The site on this target, a VapC family toxin of a type II toxin-antitoxin system from an unclassified Corynebacterium, mixes two kinds of chemistry. Its helices present leucine, valine and isoleucine side chains alongside arginines, lysines and polar amides, so a binder has to cover nonpolar surface while accommodating the charged groups next to it. All structures and outcomes described here are computed rather than measured, with each change in binding reflecting how a structure prediction model rates that variant's interface.

Target sequence: MAAWYFDTTGALKLLLREAESPQLVAAIRNINPQLYISDLGVTELRRAAQRETNLTQQLVSNLLRKFHVVQIDRPVFNQAGLLPGRHLRSLDALHVAIALDMQADALIAYDKRMLVAANEAGLQILSPGA

Starting design, a 90-residue minibinder: RRRVYRDEAKNAKESVKGYIELAKAYKEAKSKGRDPDHLQWLLLIFVAFLLDDYKRAESEELKRIYREAIKKLEEIDPELVKEALEAVKQ

A model of the two together, with the target as the first chain:
């Protein structure tokens, strides 16, 4: 069973109907992967819900029950810092490093810089509906 | 293995409780003439996931939890379960 790691923008498409959301949901239902999010992603998702009038913390919690939450081991922070890419931001680098560390079968993300960094690091990327 | 089943069942109970609460909020908004499109979309996704979880459940405890939740959702809004099934056509 495939392990899919989500950055926060990918997870948000399961809570907010965006252009890519129907195809992302269909991909999840067809493939039936194991869904992974990190503690970083959980924090970012709850911060997004604070800003979004259509989201509640209860809705976020409902979604998160479908996910395995990955803790970030201390060495992963250094690994993220060592990733190539002059313009890769720290939080994006952490997502890529976490996905690599857990040996995810795919990173589910939509940010172009993160996808380029993930691909260069040898991580499979998927952006259903993009 | 035994602790896994207990943890899975607790997580399943909390999940279905959340789906039922969302369905009640959706029905209330709809009955008041509001446009609950954001709630409807979230419900369709969560109910679709619930139907998939029920189909794939391997323990009798999980099957029972999901079956009871589906029944409650059908009592709240019979069209909700039908619409969730149709949402999978893509």
């Amino acid at each position: 069973m495939a392990a899919w790691y989500f950055d926060t923008t990918g997870a948000l498409k399961l809570l907010l109907r965006e252009a890519e959301s129907p195809q992302l949901v269909a991909a999840i239902r067809n493939i039936n992967p194991q869904l992974y999010i990190s503690d970083l992603g959980v924090t970012e998702l709850r911060r997004a819900a604070q800003r979004e009038t259509n989201l509640t913390q209860q809705l976020v919690s409902n979604l998160l029950r479908k996910f395995h939450v990955v803790q970030i081991d201390r060495p992963v922070f250094n690994q993220a810092g060592l990733l190539p890419g002059r313009h890769l931001r720290s939080l994006d680098a952490l997502h890529v490093a976490i996905a690599l560390d857990m040996q995810a079968d795919a990173l589910i993300a939509y940010d172009k810089r993160m996808l380029v960094a993930a691909n260069e690091a040898g991580l499979q990327i998927l952006s259903p509906g993009a | 293995r035994r602790r896994v089943y207990r943890d899975e069942a607790k997580n399943a109970k909390e999940s279905v409780k959340g789906y039922i609460e969302l369905a009640k909020a959706y029905k209330e908004a709809k009955s008041k003439g509001r446009d609950p499109d954001h709630l409807q979309w979230l419900l369709l996704i969560f109910v679709a996931f619930l139907l998939d979880d029920y189909k794939r459940a391997e323990s009798e405890e999980l099957k029972r939890i999901y079956r009871e939740a589906i029944k409650k959702l059908e009592e709240i809004d019979p069209e909700l379960v039908k619409e969730a099934l149709e949402a999978v056509k893509q």

Helix 2 of the binder supplies most of the starting interface. Its L42, I45, F46 and F49 lie against a patch that includes target L15, V25, I28, L59 and L63, while its D52 and D53 form salt bridges with target R29 and K66, respectively. Binder helix 1 reaches target L59 and R65, and helix 4 touches target R29. Each step makes a mutation in the best design so far, called the reference, and is compared with it. Mutations always belong to the binder.

Step 1 introduces A48R in helix 2 and gives a large predicted loss. The alanine rests against target R29, whereas the arginine variant cannot be placed on the target with confidence, so its contacts are unknown. A long cationic side chain would plausibly both crowd and repel the target arginine. A48 is retained.

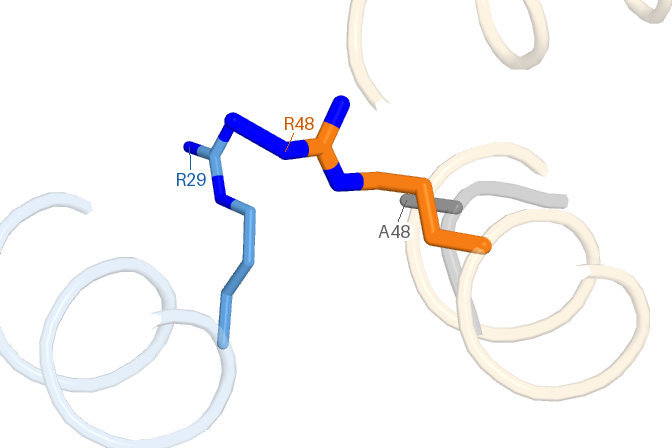
A48R beside target R29, with the old side chain in gray, the new one in orange and the target residue in blue. These views use one predicted model apiece and draw its polar contacts as dashes; a bond that most other predictions lack is treated as absent in the text.

In step 2, D53E in helix 2 is predicted to bind more weakly. Aspartate and glutamate each form a salt bridge with target K66, so the contacts do not explain the difference. The extra methylene may make the same ion pair more costly to hold in place. The starting design remains the reference.

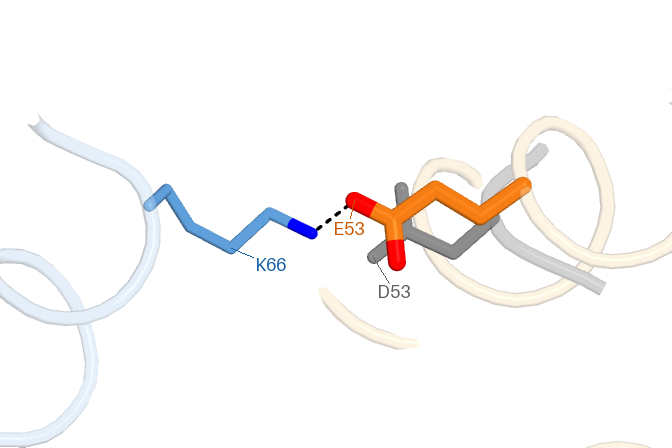
D53E shown with target K66.

Step 3 places S15V in helix 1, and the modelled interface deteriorates. The serine only grazes target R65, while valine settles against it. Binder R56 gains a hydrogen bond to the backbone of target R29, but binder N11 loses its hydrogen bond to the backbone of target R65, and binder E14 loses both its salt bridge and its packing with that arginine. The new nonpolar contact seems to displace more useful polar ones, and S15 stays.

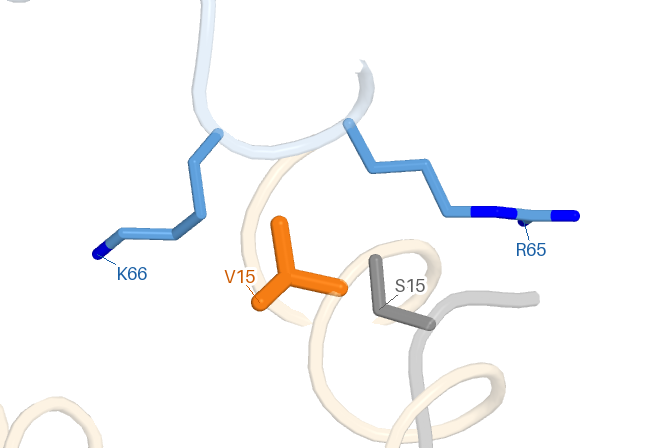
S15V near target R65 and K66.

With L42F in helix 2, step 4 yields a better predicted binder. Leucine contacts target L15 and L59, and phenylalanine keeps these while extending to target N62 and L63. Nearby, binder F46 gives up target N62, binder L22 picks up target Q58 and N62, and binder R6 meets target H68. The longer reach of the new side chain may help seat both helices against the target. The L42F design becomes the reference.

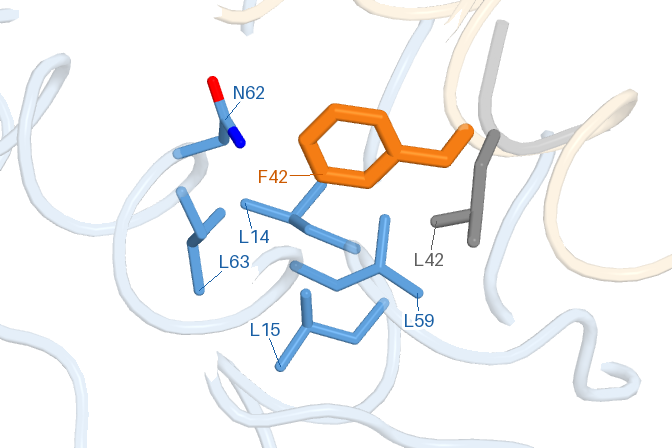
L42F among target L14, L15, L59, N62 and L63.

Step 5 tests Y19Q in helix 1, which scores below the reference. Tyrosine makes only glancing contact with target N62 and K66, and glutamine just brushes N62. Binder H38 gains a hydrogen bond to the backbone of target N54 and binder W41 reaches target L14, but binder R6 leaves target H68 and binder N11 loses its bond to the target R65 backbone. The tyrosine may help position helix 1 despite its marginal direct contact, and it is kept.

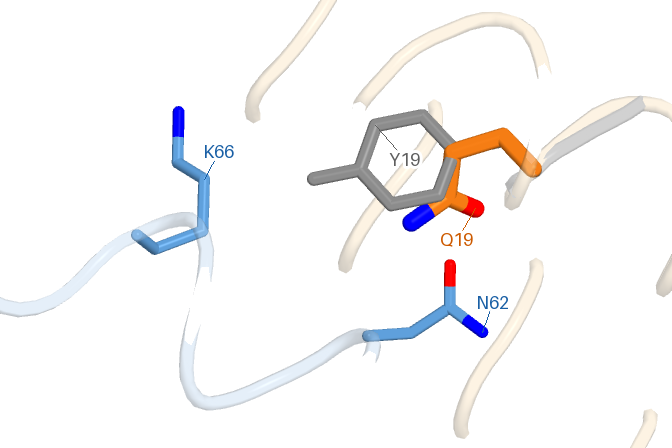
Y19Q with target N62 and K66.

In step 6, F46D in helix 2 is predicted to bind much more weakly. The phenyl ring lies against target L63 and K66, whereas aspartate scarcely reaches K66 and forms no salt bridge with it. Binder L22 also loses target Q58 and N62, and binder F42 loses target N62. A neighbouring lysine is evidently not enough to make a position suit an acid, probably because the mutation removes nonpolar cover and puts a strongly hydrated carboxylate near a leucine. The reference is unchanged.

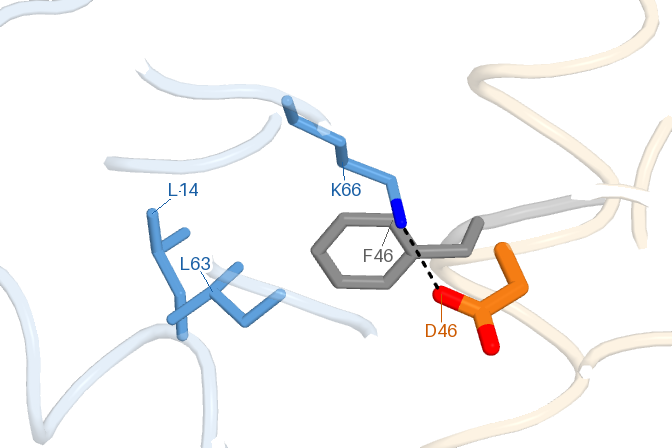
F46D alongside target L14, L63 and K66.

Step 7 makes R6K in helix 1, with essentially no change in predicted binding. Arginine donates a hydrogen bond to the backbone of target R65 and leans on target H68. Lysine bonds to the backbone of target F67 instead, suggesting that either flexible donor can find a carbonyl along this stretch. The mutation is not carried forward.

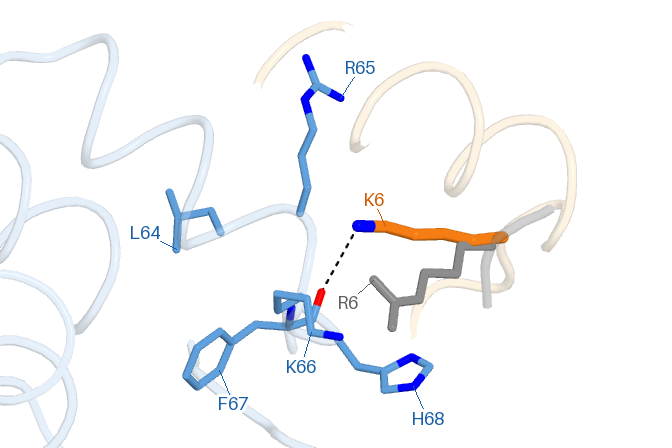
R6K beside target L64, R65, K66, F67 and H68.

Step 8, R56N in helix 2, produces a predicted loss. In the reference, the arginine hydrogen bonds to target N32 and to the backbone of target R29, and also lies along N32. Asparagine keeps only a faint contact with target N32. Its amide can donate hydrogen bonds but is apparently too short to deliver them here, and R56 stays.

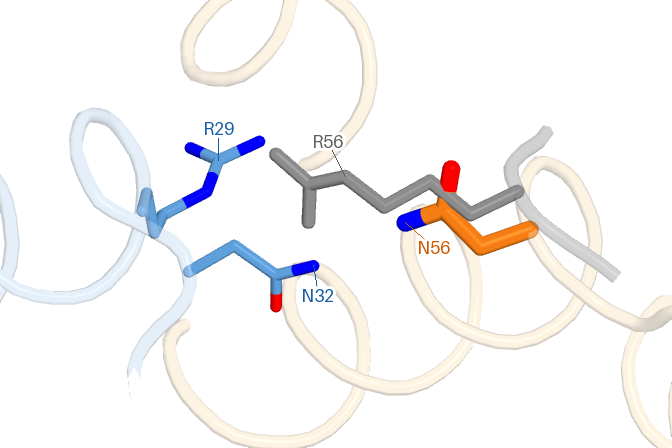
R56N with target R29 and N32.

Step 9 introduces F46Y, and the variant is a poorer predicted binder. Tyrosine retains target L63 but exchanges target K66 for N62. Binder R3, R6 and L22 lose their contacts with target Y36, H68 and Q58, respectively. The added hydroxyl may shift the ring and disturb the seating of the binder. Together with F46D, this suggests a preference for a nonpolar side chain, with a phenol less disruptive than a charge. F46 is retained.

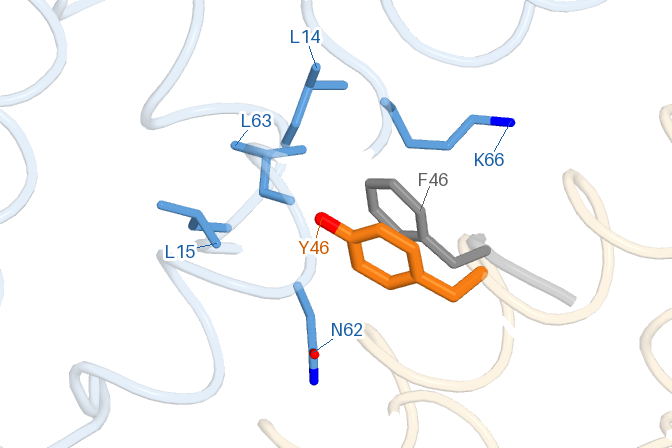
F46Y among target L14, L15, N62, L63 and K66.

In step 10, F49Y in helix 2 scores far below the reference. The phenylalanine nestles among target V25, I28, R29 and K66. No reliable bound arrangement emerges for the tyrosine variant, so any explanation rests on the original contacts. A ring surrounded by aliphatic residues and the stems of basic side chains may have neither room nor a partner for a hydroxyl. The reference keeps F49.

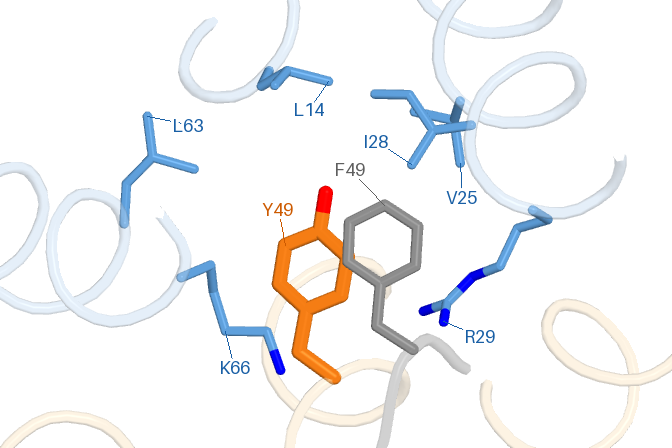
F49Y with target L14, V25, I28, R29, L63 and K66.

Step 11 tests L39I in helix 2, which scores about level with the reference. Leucine only skims target L59, and isoleucine has no persistent target contact. The hydrogen bond from binder N11 to the target R65 backbone also disappears, which suggests that losing this bond is not enough to explain steps 3 and 5. L39 stays.

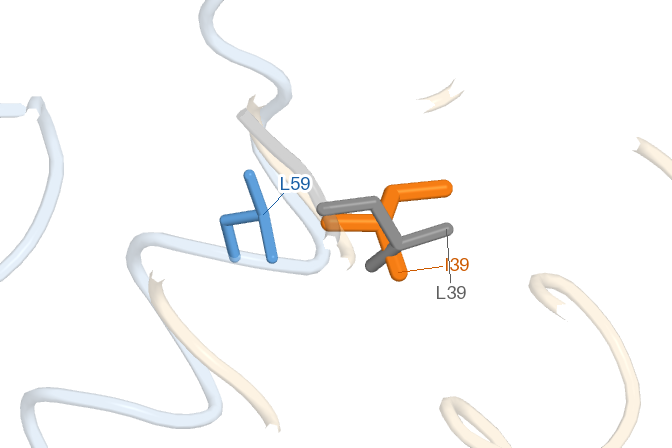
L39I near target L59.

With G18I in helix 1, step 12 brings a large predicted loss. Glycine hardly meets target N62, whereas isoleucine presses against it. Binder W41 gains target V25, but binder R3, R6 and L22 part from target Y36, H68 and Q58. The absence of a side chain may let helix 1 approach closely, in which case a branched residue would act as a wedge even while making a contact of its own. G18 is retained.

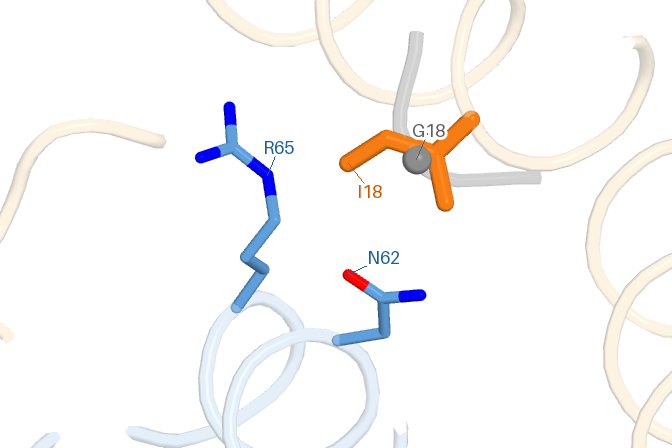
G18I beside target N62 and R65.

Step 13 places L22Y in helix 1, and the variant is predicted to bind more weakly. Tyrosine preserves the leucine's contacts with target Q58, L59 and N62 and adds hydrogen bonds to the backbone of Q58 and L59. Binder W41 and I45 gain target V25 and L14, while binder R3 and F46 lose target Y36 and K66. The contacts alone do not account for the result, although fitting a bulky ring here may cost more than the new bonds return. The mutation is dropped.

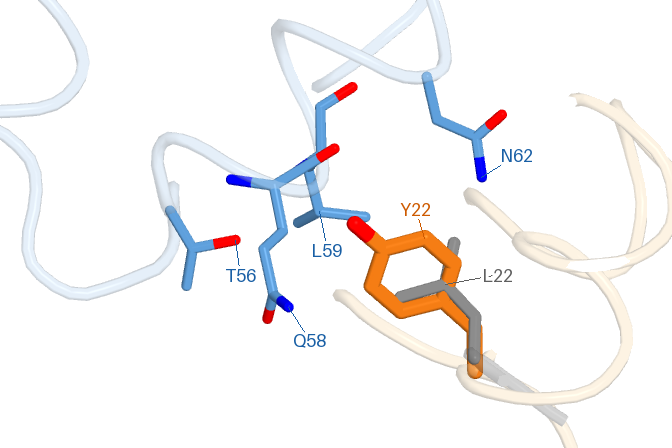
L22Y with target T56, Q58, L59 and N62.

Step 14 makes R56K, and the modelled interface deteriorates sharply. Lysine keeps a hydrogen bond to target N32 but loses the arginine's packing there and its bond to the target R29 backbone. Binder R3, R6 and L22 also lose target Y36, H68 and N62. Since both lysine and asparagine fall short, the position probably depends on the combined reach and multiple donors of arginine, which positive charge alone does not replace. R56 is again kept.

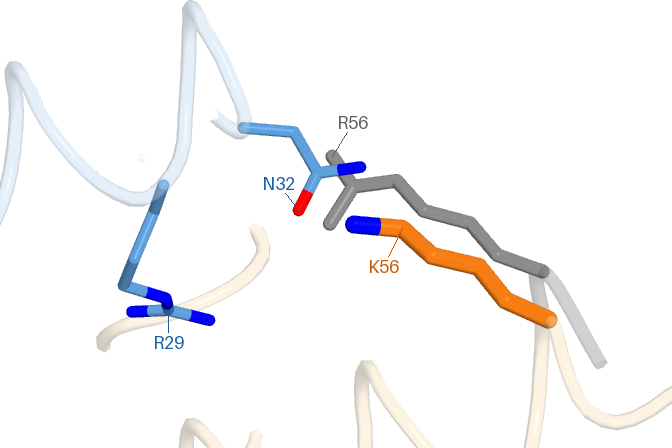
R56K next to target R29 and N32.

Step 15 applies D53E to the reference that now carries F42, and the result is a predicted loss. As in step 2, the salt bridge with target K66 survives, but this time binder R56 loses its hydrogen bond to the target R29 backbone. The agreement between backgrounds suggests that the shorter acid better fits the local geometry. D53 stays.

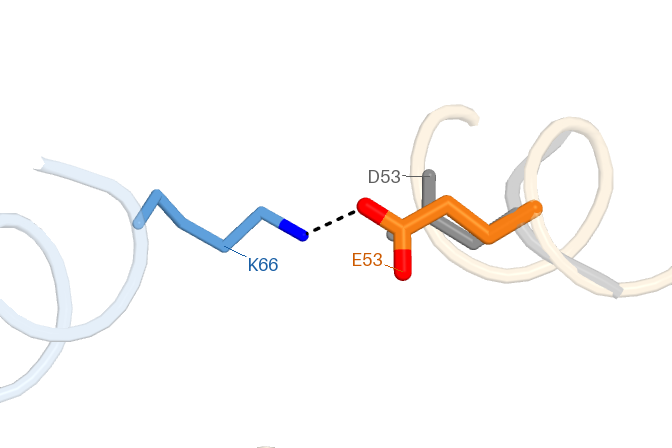
D53E alongside target K66.

In step 16, F42Q leaves predicted binding about the same. Phenylalanine spans target L15, L59, N62 and L63, while glutamine rests on L59 and hydrogen bonds to the L15 backbone. Binder F46 regains target N62, and binder R3, R6 and L22 lose target Y36, H68 and Q58. An aromatic ring thus seems dispensable here, perhaps because a well placed hydrogen bond can offset reduced packing. These same helix 1 contacts vanish in steps 9 and 12, so their loss is unlikely to explain those outcomes by itself. The reference keeps F42.

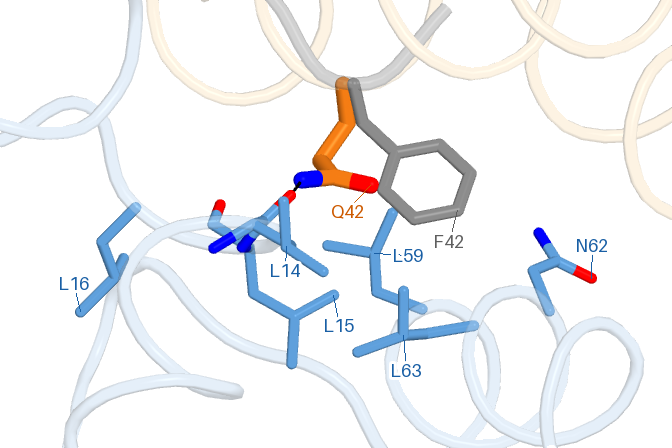
F42Q among target L14, L15, L16, L59, N62 and L63.

Step 17 introduces L22I, and the modelled interface improves. Isoleucine keeps the leucine's contacts with target L59 and N62 and releases target Q58, while binder L39 now sits firmly against target L59. Considered with L22Y, this suggests that a compact aliphatic side chain, branched close to the backbone, lets the binder close more snugly around target L59. L22I is carried into the reference.

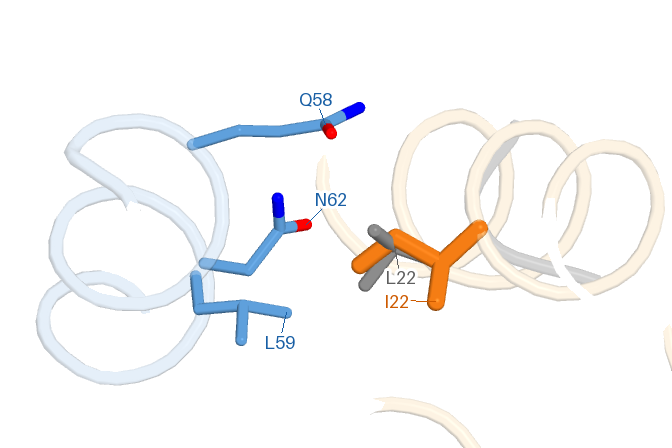
L22I with target Q58, L59 and N62.

Step 18 tests L85K in helix 4, which scores on a par with the reference. Neither leucine nor lysine makes lasting contact with the target. A hydrogen bond appears between binder R1 and the backbone of target D101, without evident benefit, and the mutation is not adopted.

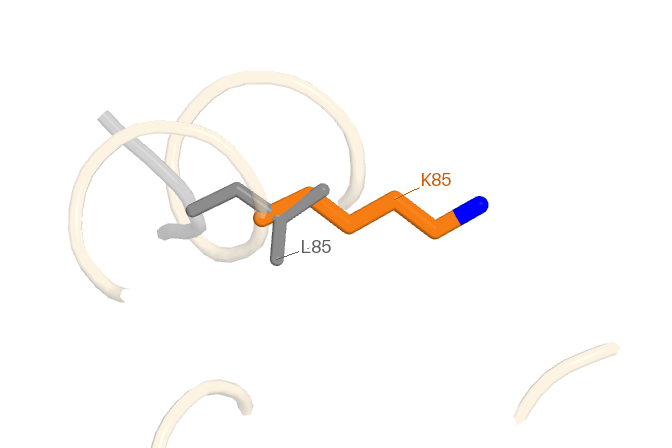
L85K, with no target residue close enough to be drawn.

The best design overall is L22I/L42F. It is predicted to bind far more tightly than the starting design, and its interface is modelled with confidence.

Final sequence: RRRVYRDEAKNAKESVKGYIEIAKAYKEAKSKGRDPDHLQWFLLIFVAFLLDDYKRAESEELKRIYREAIKKLEEIDPELVKEALEAVKQ

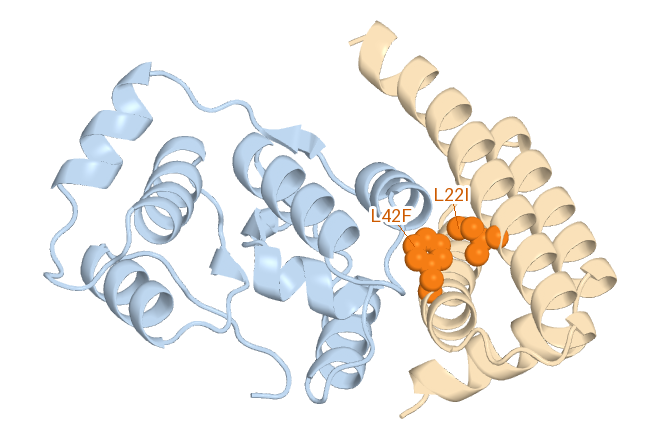
The final complex, with the target in pale blue, the binder in pale orange and the side chains changed by L22I/L42F as orange spheres.

The predictions favor a binder whose helix 2 covers the target's aliphatic patch, with phenylalanine at position 46 against target L63 and K66 and at position 49 against target I28, R29 and K66. Position 42 does better with phenylalanine than with leucine, although a glutamine that bonds to the target backbone does about as well as the ring. On helix 1, isoleucine at position 22 is the preferred partner for target L59 and N62. Among the polar contacts, the models favor aspartate at 53 for target K66, arginine at 56 for target N32 and the R29 backbone, and probably an undisturbed pairing of binder E14 with target R65. Binder H38, W41, I45, D52 and V88 also line the interface, but their preferences are untested.

The predictions argue against a hydroxyl on binder ring 46 or 49, an acid at 46, and arginine at 48 opposite target R29. They also disfavor enlarging binder S15 or G18, putting tyrosine at 22, exchanging Y19 for glutamine, and the seemingly conservative D53E and R56K. The substitutions tried at binder positions 6, 39 and 85 make little predicted difference. At this site the models appear to reward side chains that match the space available, and an added contact or a preserved charge does not ensure tighter predicted binding.